The target was high cysteine membrane protein group 2 from the parasite *Entamoeba*; the stretch modelled may be only one domain of it. The binder was an antibody Fv, with its heavy chain variable domain written here as HC and its light chain variable domain as LC. Residues were numbered sequentially along each chain as shown, not by an antibody scheme.

Target sequence: MNFIFGTLLFIVAFASCDNCKSCEDKKCTNCKSGFMMLGDSCVDGNTVLDHCEEFNTDKFGCKKCARGYSPTLHGLCLKCEHLFGPDCLDCDQTRSDKCTQCRNGAIVTREGACIYCRKYFRQCAECDGMTMRCTKCSNGRKPDNGFC

Starting binder, HC then LC: VH: QVQLVQSGAEVKKPGSSVKVSCKASGGTSTIDAVGWVRQAPGQGLEWVGSVNPILGTANYARKFQGRVTITADKSSNIAYMELTSLRFEDTAVYYCARYATYGLKPIFLPFVTPMDVWGQGTTVTVSS VL: QSALTQPPSASGSPGQSVTISCTGTYNDVEKINYVSWYQQHAGKVPKLMIFEVNIRDSGVPDRFSGSKSGNTASLTVSGLQAEDEADYYCSSSDIDSPHAVFGGGTKLTVL

This is the structural model for those sequences.
């Protein structure tokens, strides 16, 4: 029995080796592609989780989430917007992860955050998220040492 | 935005029962799984139990087993907690809270997800 | 008894960092992976801050962070501010069932 689904196991678990790649004594240790572990058996991962592109075959949860989502420690797919704020459209598939794509008008910083240059820097139209310096002032002039 | 609105304060005598309601409203939200947590005056949070209306199953903390019944009506978006054989130590604020899904199909709630939206609380006072 | 032990109090001055521990009993390492942290200001309802050890809920400032080591989860509040003065509760679920437990709570005072 998997510790995650104690009292709910009666609803989802019957045959222990169906859709299983490695099975001993009716206990599966690795599922076929497209299936994931639930207790000692394999289930169609789409019946358990949303937003998952690739399921773990040797444990519960999602290995690779759909675009705009990232896996939690237990393999749930959490929106990048939840992790990095409403301007983050896509993010890394790791928990030490960074936002990798921001909505139009925002830039990605070195730390993987989304910022708007006009809000972050005084009188700044364009900025560099890697150096955190303004690169173009709102009036069109070149910044003085990263400042307007 | 989802809000949980609870029924009003109750004053009860020892040995009687109380039934607290919790209604989800706002947005398109439905009650998928609801937990109940109480807090006696000056004390910490204490989990009472939960219900998943899809399965119709409830789970109770051992301390309340036999005295509490937690139910939910998915059609009305209302959950209930009934506590019987009330004692003076049952005096507390009783909160309902919604379990987050985070991509987990609701039939599996409340497993491993937190309570992300809380009701305002219902004060139950047990006095003679 | 509660399966989660917290210190009853913690304190710090503005700008400092404070760490609140949440220790499981009976070697419950699997349970400590499901730890959430709730903030409760006096007279207010609890608010989810952190779940699954280290994931901040939406809108929670990044000066709140979570971690674990062995059967101990920790909440760290850096850059301490006056409004951080509140009670903090850890919570974990039972791995064998959908039961939950709260720690005893920690009163954080900002000096």
């Amino acid at each position: 029995m998997n510790f995650i689904f104690g009292t709910l196991l009666f609803i989802v678990a019957f045959a222990s080796c169906d859709n299983c790649k490695s099975c001993e004594d009716k206990k599966c240790t690795n599922c076929k592609s497209g299936f994931m572990m639930l207790g000692d058996s394999c289930v169609d991962g789409n019946t358990v989780l949303d937003h998952c592109e690739e399921f773990n075959t040797d444990k519960f949860g999602c290995k690779k989430c759909a675009r705009g989502y990232s896996p939690t420690l237990h393999g749930l797919c959490l929106k990048c917007e939840h992790l990095f704020g409403p301007d983050c459209l896509d993010c890394d598939q790791t928990r030490s992860d960074k936002c990798t794509q921001c909505r139009n008008g925002a830039i990605v910083t070195r730390e993987g955050a989304c910022i708007y240059c006009r809000k972050y820097f005084r009188q700044c139209a364009e900025c560099d998220g890697m150096t955190m310096r303004c690169t173009k002032c709102s009036n069109g002039r070149k910044p003085d040492n990263g400042f307007c | 935005q989802v809000q949980l609105v609870q029924s009003g304060a109750e004053v009860k005598k020892p040995g009687s029962s109380v039934k607290v309601s919790c209604k989800a409203s706002g947005g398109t939200s439905t009650i998928d799984a609801v937990g109940w947590v109480r807090q006696a005056p000056g004390q910490g949070l204490e989990w009472v139990g939960s219900v998943n209306p899809i399965l119709g199953t409830a789970n109770y903390a051992r301390k309340f087993q036999g005295r509490v019944t937690i139910t939910a009506d998915k059609s009305s978006n209302i959950a209930y907690m009934e506590l019987t054989s009330l004692r003076f130590e049952d005096t507390a604020v009783y909160y309902c809270a919604r379990y987050a899904t985070y991509g987990l199909k609701p039939i599996f709630l409340p497993f491993v997800t937190p309570m992300d939206v809380w009701g305002q609380g219902t004060t139950v006072t047990v006095s003679s | 008894q509660s399966a989660l032990t917290q210190p009853p109090s913690a304190s710090g001055s503005p700008g400092q960092s404070v760490t609140i521990s949440c220790t499981g009993t009976y070697n419950d390492v699997e349970k400590i992976n499901y730890v959430s942290w709730y903030q409760q200001h006096a007279g207010k309802v609890p608010k989810l801050m952190i779940f699954e050890v280290n994931i901040r809920d939406s809108g929670v400032p990044d000066r709140f962070s979570g971690s674990k080591s062995g059967n101990t989860a920790s909440l760290t509040v850096s850059g301490l501010q006056a409004e951080d003065e509140a009670d903090y509760y850890c919570s974990s679920s039972d791995i064998d069932s959908p039961h939950a437990v709260f720690g005893g709570g920690t009163k954080l005072t900002v000096l």

The site was built from separate parts of the target chain. A strand supplied T72, L76 and L78, with H74 in the loop between them, and a nearby helix supplied H82 and L83. Another helix carried T47 and V48 and ran into a loop holding D50. The surface was therefore largely greasy, with a few polar or charged points. In the starting model the third heavy-chain loop covered much of it: HC K105 formed a salt bridge with target D50, and HC L104 lay against L76. The light chain worked around H74, which was hydrogen-bonded by both LC Y34 and LC E52. Every structure and every binding outcome described here was computed by a model; none was measured in a laboratory.

The first step evaluated HC Y102L together with LC Y34F. This binder was predicted to bind more strongly than the starting design, and it became the current lead. HC Y102 had touched target L78 and H82, whereas L102 sat against L76 and L78. LC F34 gave up the tyrosine's hydrogen bond to H74 but kept contact with that residue and added L76. The binder also shifted, bringing LC V53 to L73 and LC I95 to F60. Greater nonpolar contact probably helped, though the two substitutions were not separated.

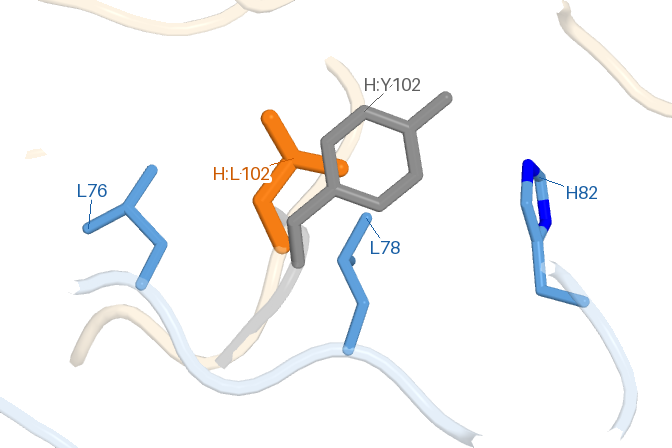
HC Y102L beside target residues L76, L78 and H82, with the old side chain in gray, the new one in orange and the target in blue. Each close-up shows one of several predicted models, with close polar atoms joined by dashes; some don't hold up in repeat predictions, and the text doesn't count them.

Binding-wise, the variant with HC L104P and LC I55W was predicted to be severely impaired, and the current lead was kept. In the lead, HC L104 rested on target L76, and LC I55 touched T72, L78 and L83. The model gave no reliable placement for either replacement, so no new contacts could be read. Proline restricts the backbone and tryptophan is much bulkier than isoleucine; either change may have disturbed the fit.

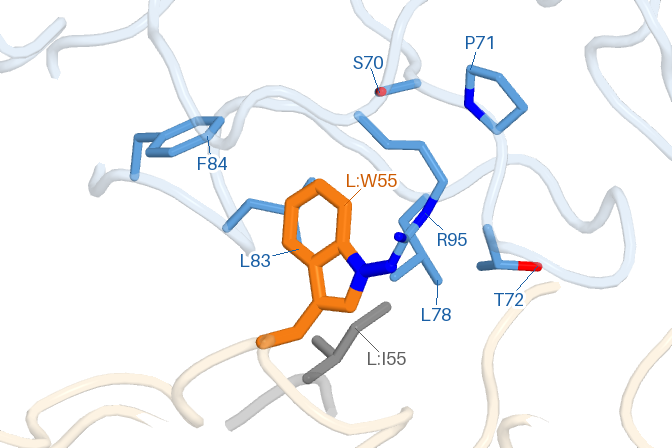
LC I55W near target residues T72, L78 and L83.

The next step combined HC L102Y, LC N33D, LC F34Y and LC H99Y, and this variant was predicted to bind the target worse than the current lead, which stood. Two of these substitutions restored the tyrosines of the starting design. HC Y102 returned to target L78 and H82, LC Y34 kept H74 but lost L76, and LC D33 made only marginal contact with H74. LC residue 99 had no steady contact in either form. LC E52 gained a hydrogen bond to the backbone of L73, but HC L104 moved off L76, and that lost nonpolar contact may have contributed.

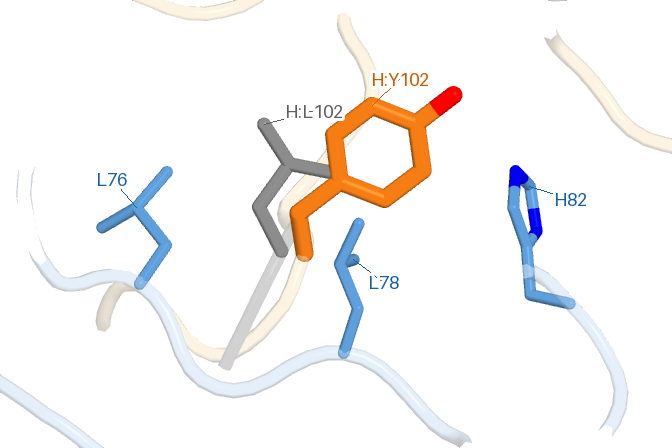
HC L102Y beside target residues L76, L78 and H82.

LC E52T and LC D96I were then evaluated together. This binder was predicted to bind far more weakly than the current lead, which was retained. LC E52 had hydrogen-bonded to target T72 and H74, including the backbone of H74, while D96 had touched nothing steadily. The variant had no dependable modelled pose. Threonine is shorter and uncharged, so it probably could not replace the glutamate's polar contacts, although D96I was changed at the same time.

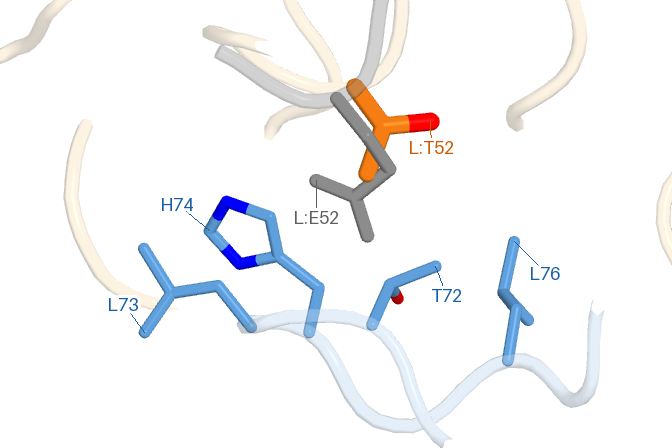
LC E52T near target residues T72, L73, H74 and L76.

Binding-wise, the variant carrying HC L104H, LC F34M, LC F51W and LC S58L was predicted to be severely impaired, leaving the lead in place. LC W51 kept the phenylalanine's contacts with target L78 and H82, and LC L58 gained a firmer contact with H82. LC M34 held H74 but lost L76. HC H104 also left L76, its backbone now hydrogen-bonding to D50. As the binder shifted, the backbone pairings of HC G103 with D50 and HC K105 with V48 disappeared, while the K105 side chain reached the backbone of N46. The lost backbone pairings may have outweighed the gains, but no single substitution could be blamed.

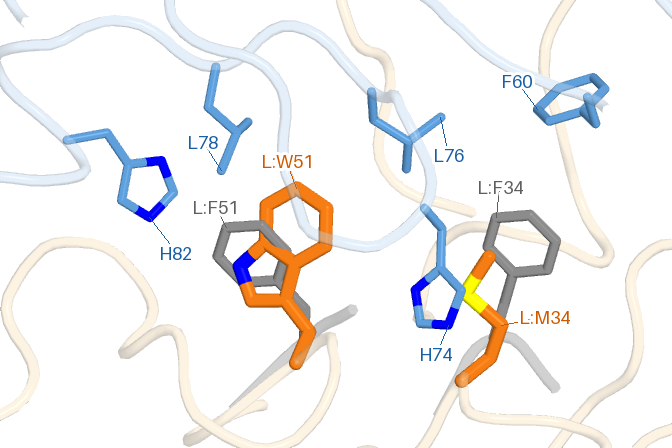
LC F51W and LC F34M among target residues F60, H74, L76, L78 and H82.

For the pair LC F34H and LC E52L, the variant was predicted to bind the target far worse than the current lead, which was unchanged. In the lead, F34 touched target H74 and L76, and E52 supplied the hydrogen bonds to T72 and H74. Neither replacement could be placed with confidence. Leucine cannot form side-chain hydrogen bonds, a likely handicap at position 52, but the effect of F34H was not isolated.

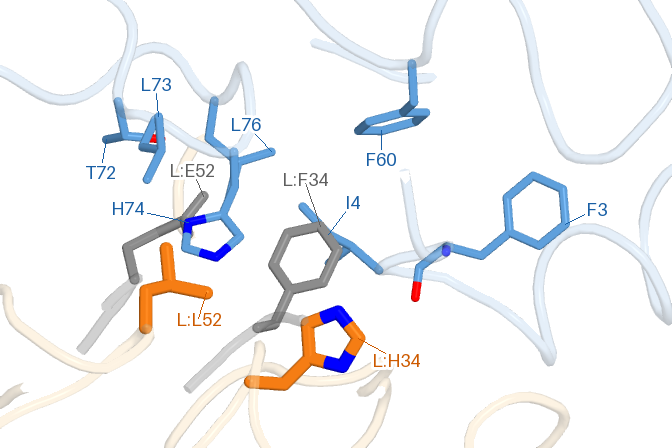
LC E52L and LC F34H near target residues T72, H74 and L76.

HC L102A and HC F111L were evaluated next. This binder was predicted to bind about as strongly as the current lead, and the substitutions were not carried forward. HC A102 kept only a slight contact with target L76 and L78, as expected from its small side chain. HC F111 had only grazed F5, and L111 made no steady contact. The contacts did not explain why so little changed.

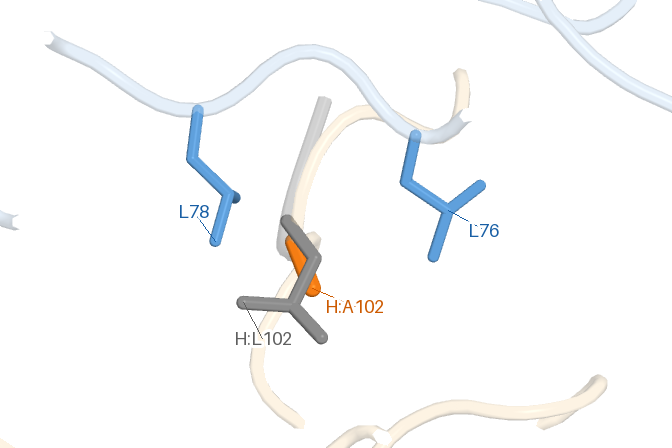
HC L102A beside target residues L76 and L78.

Binding-wise, the variant with HC N59K, HC K105T, HC F108M and LC H99W was predicted to be essentially unchanged, and the lead remained. HC T105 lost the lysine's salt bridge with target D50 but kept the backbone pairing with V48, and its side chain hydrogen-bonded to the backbone of T47 and V48. HC M108 still touched V48. HC residue 59 lost a faint contact with G6, and LC residue 99 stayed clear of the target. The new hydrogen bonds may have offset the lost charge pairing.

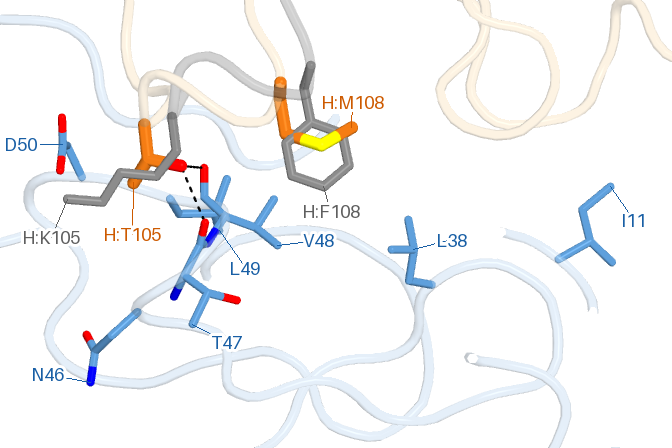
HC K105T and HC F108M near target residues T47, V48, L49 and D50.

In the next step HC L102I, HC K105H, HC I107T and LC E52T were made together, and the variant was predicted to bind the target far worse; the lead was kept. The lead's HC K105 paired with D50 and V48, its L102 touched L76 and L78, and its LC E52 held T72 and H74. HC I107 had no steady contact. None of the replacements had a trustworthy modelled position. Loss of the glutamate's polar contacts was one plausible cause among several.

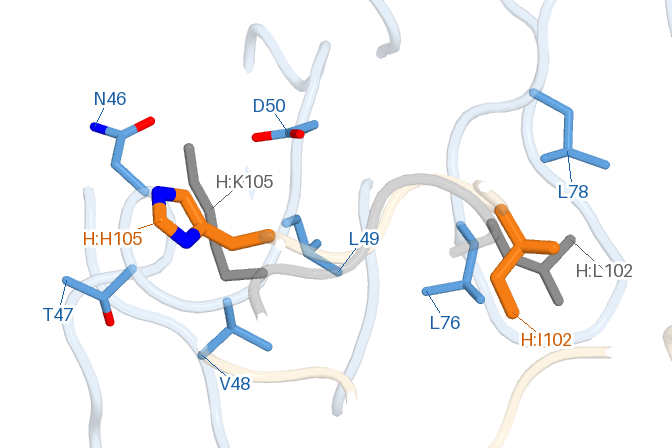
HC K105H and HC L102I near target residues V48, D50, L76 and L78.

HC P53A and LC D96T were evaluated as a pair. This binder was predicted to bind more strongly than the current lead and replaced it. Neither position touched the target steadily before or after the substitutions, so the contacts did not explain the gain, nor did the pair show which change mattered.

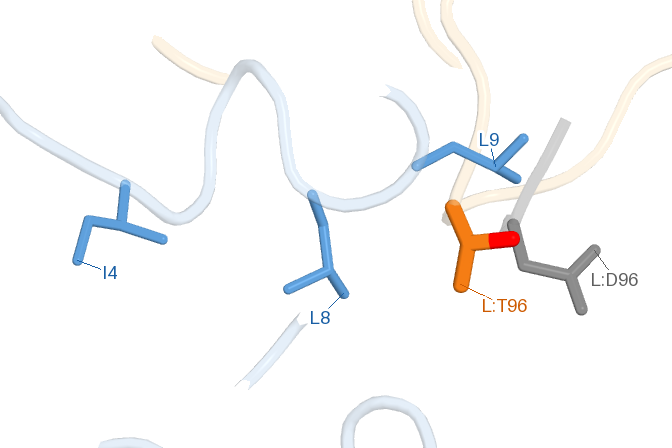
LC D96T in the region of target residues I4, L8 and L9.

Binding-wise, the variant with HC G103I and LC S97N was predicted to be impaired, so the lead carrying A53 and T96 stayed. HC G103 had paired backbone to backbone with target D50; I103 lost that pairing and touched L76 instead. The shifted pose also cost HC L102 its contact with L78 and LC I55 its contact with T72, although HC K105 gained a hydrogen bond to the backbone of N46. LC residue 97 made no steady contact. The bulk of isoleucine may have disrupted the close backbone approach that glycine allowed.

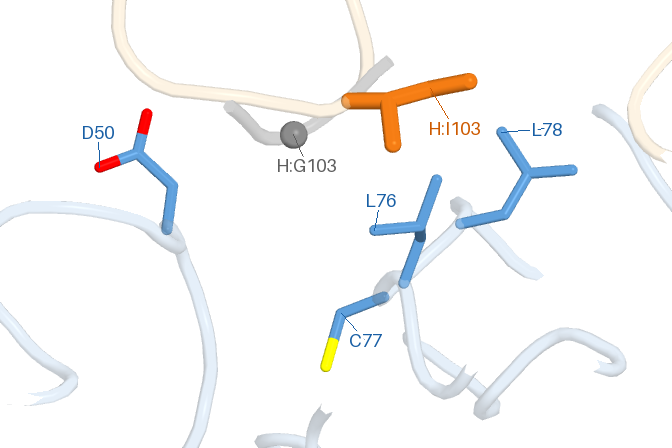
HC G103I near target residues D50, L76 and L78.

As for HC L104H with LC E52N, the variant was predicted to bind the target far worse, and the lead was retained. HC L104 had met target L76, and LC E52 had hydrogen-bonded to T72 and H74. The model did not settle on a credible pose for the pair. Asparagine is polar but shorter than glutamate and uncharged, which may have made it a poor substitute; the histidine's share remained unknown.

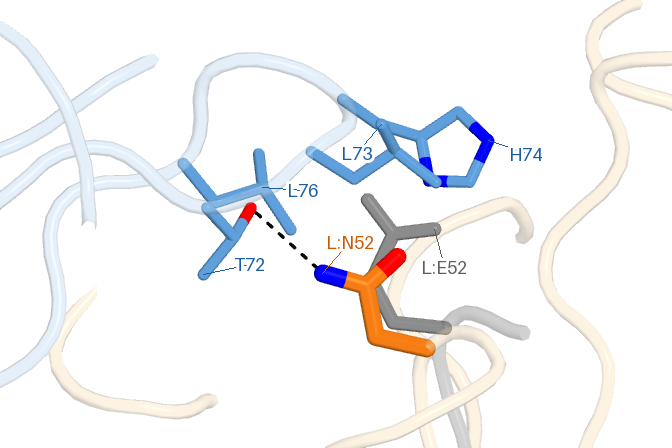
LC E52N near target residues T72, L73, H74 and L76.

HC N59G and HC L104V were evaluated next. This binder was predicted to bind about as strongly as the current lead, which was not replaced. HC V104 made only faint contacts with target V48, L49, D50 and L76, and position 59 touched nothing steadily. In the shifted pose HC K105 left L49, while HC V112 reached L76 and LC F34 reached F60. Those nonpolar gains may have compensated for the smaller valine.

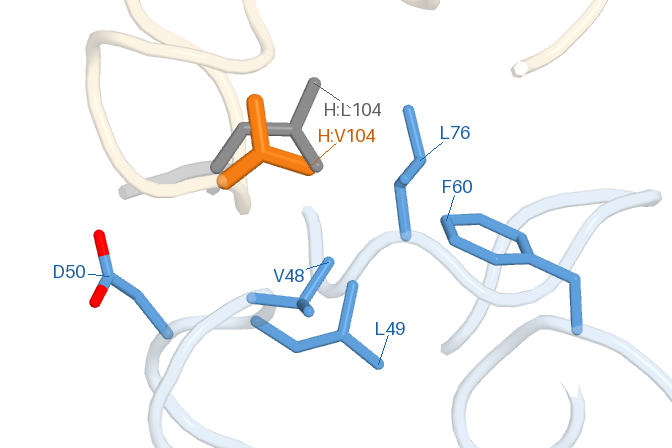
HC L104V among target residues V48, L49, D50 and L76.

Binding-wise, the variant with HC L102Y and LC T96N was predicted to be about unchanged, and the lead stood. HC Y102 exchanged target L76 for H82 while keeping L78. LC N96 lightly touched T7 and G39, and HC F111 gained L8. Tyrosine's aromatic ring could still make nonpolar contact here, which may be why little was lost.

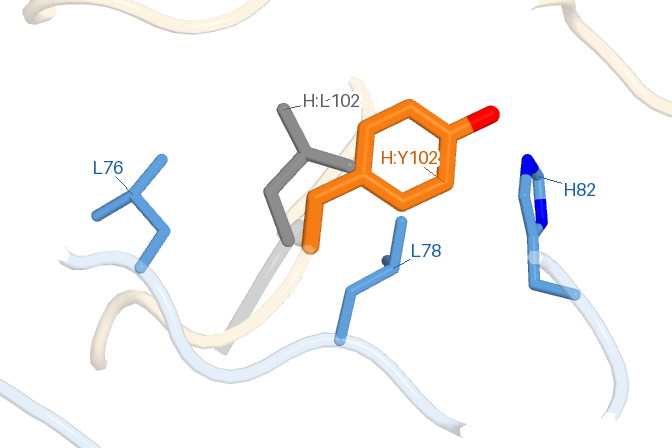
HC L102Y beside target residues L76, L78 and H82.

With HC I107E, HC F111L, LC N33D and LC F34S combined, the variant was predicted to bind the target better than the current lead, and all four were carried forward. LC D33 kept the asparagine's hydrogen bond to target H74, while S34 retained only a slight contact there and lost L76. HC E107 and L111 made no steady contacts, their predecessors having made only faint ones. The pose shifted: HC V112 gained H74, but LC V53 left L73 and LC I95 left L38. These contacts did not clearly account for the improvement, and the four effects were not separated.

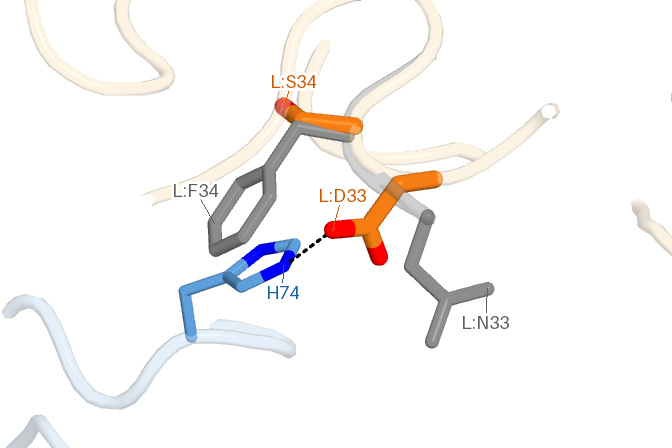
LC F34S and LC N33D beside target residue H74.

That last variant was the overall best, and it was predicted to bind far better than the starting design. It carried HC P53A, Y102L, I107E and F111L, and LC N33D, Y34S and D96T. Its modelled interface was held with moderate confidence.

Final binder, HC then LC: VH: QVQLVQSGAEVKKPGSSVKVSCKASGGTSTIDAVGWVRQAPGQGLEWVGSVNAILGTANYARKFQGRVTITADKSSNIAYMELTSLRFEDTAVYYCARYATLGLKPEFLPLVTPMDVWGQGTTVTVSS VL: QSALTQPPSASGSPGQSVTISCTGTYNDVEKIDSVSWYQQHAGKVPKLMIFEVNIRDSGVPDRFSGSKSGNTASLTVSGLQAEDEADYYCSSSDITSPHAVFGGGTKLTVL

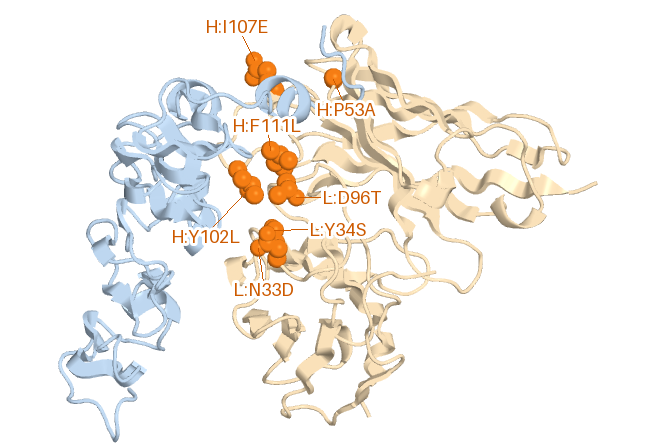
The whole final complex, with the target in pale blue, the binder in pale orange and the side chains that differ from the start as orange spheres.

Taken together, the predictions favored a binder that met this target's greasy strand with nonpolar side chains and its polar points with well-placed partners. LC E52 was the most consistent position: threonine, leucine and asparagine all appeared in variants predicted to be far worse, so the glutamate facing T72 and H74 seemed best kept, although it was never changed alone. HC L104 favored a nonpolar side chain against L76. Valine appeared in a variant that held level, while proline and histidine appeared only in much weaker ones, always with companions. HC G103 seemed best left small, preserving its backbone pairing with D50.

Other positions allowed more freedom. HC K105 offered D50 a positive charge, yet threonine was tolerated in one combination. HC 102 accepted leucine, alanine or tyrosine without a consistent penalty, and LC 34 showed no clear preference, since serine and phenylalanine both occurred in improved designs. LC I55 and F51 supplied useful nonpolar contact, and tryptophan at either position appeared only in much weaker combinations. LC D33 could hydrogen-bond to H74, but its value depended on the accompanying changes. The predictions therefore advised against disturbing E52, placing histidine or proline at HC 104, or adding bulk at HC 103, and left the benefit of the substitutions away from the interface unexplained.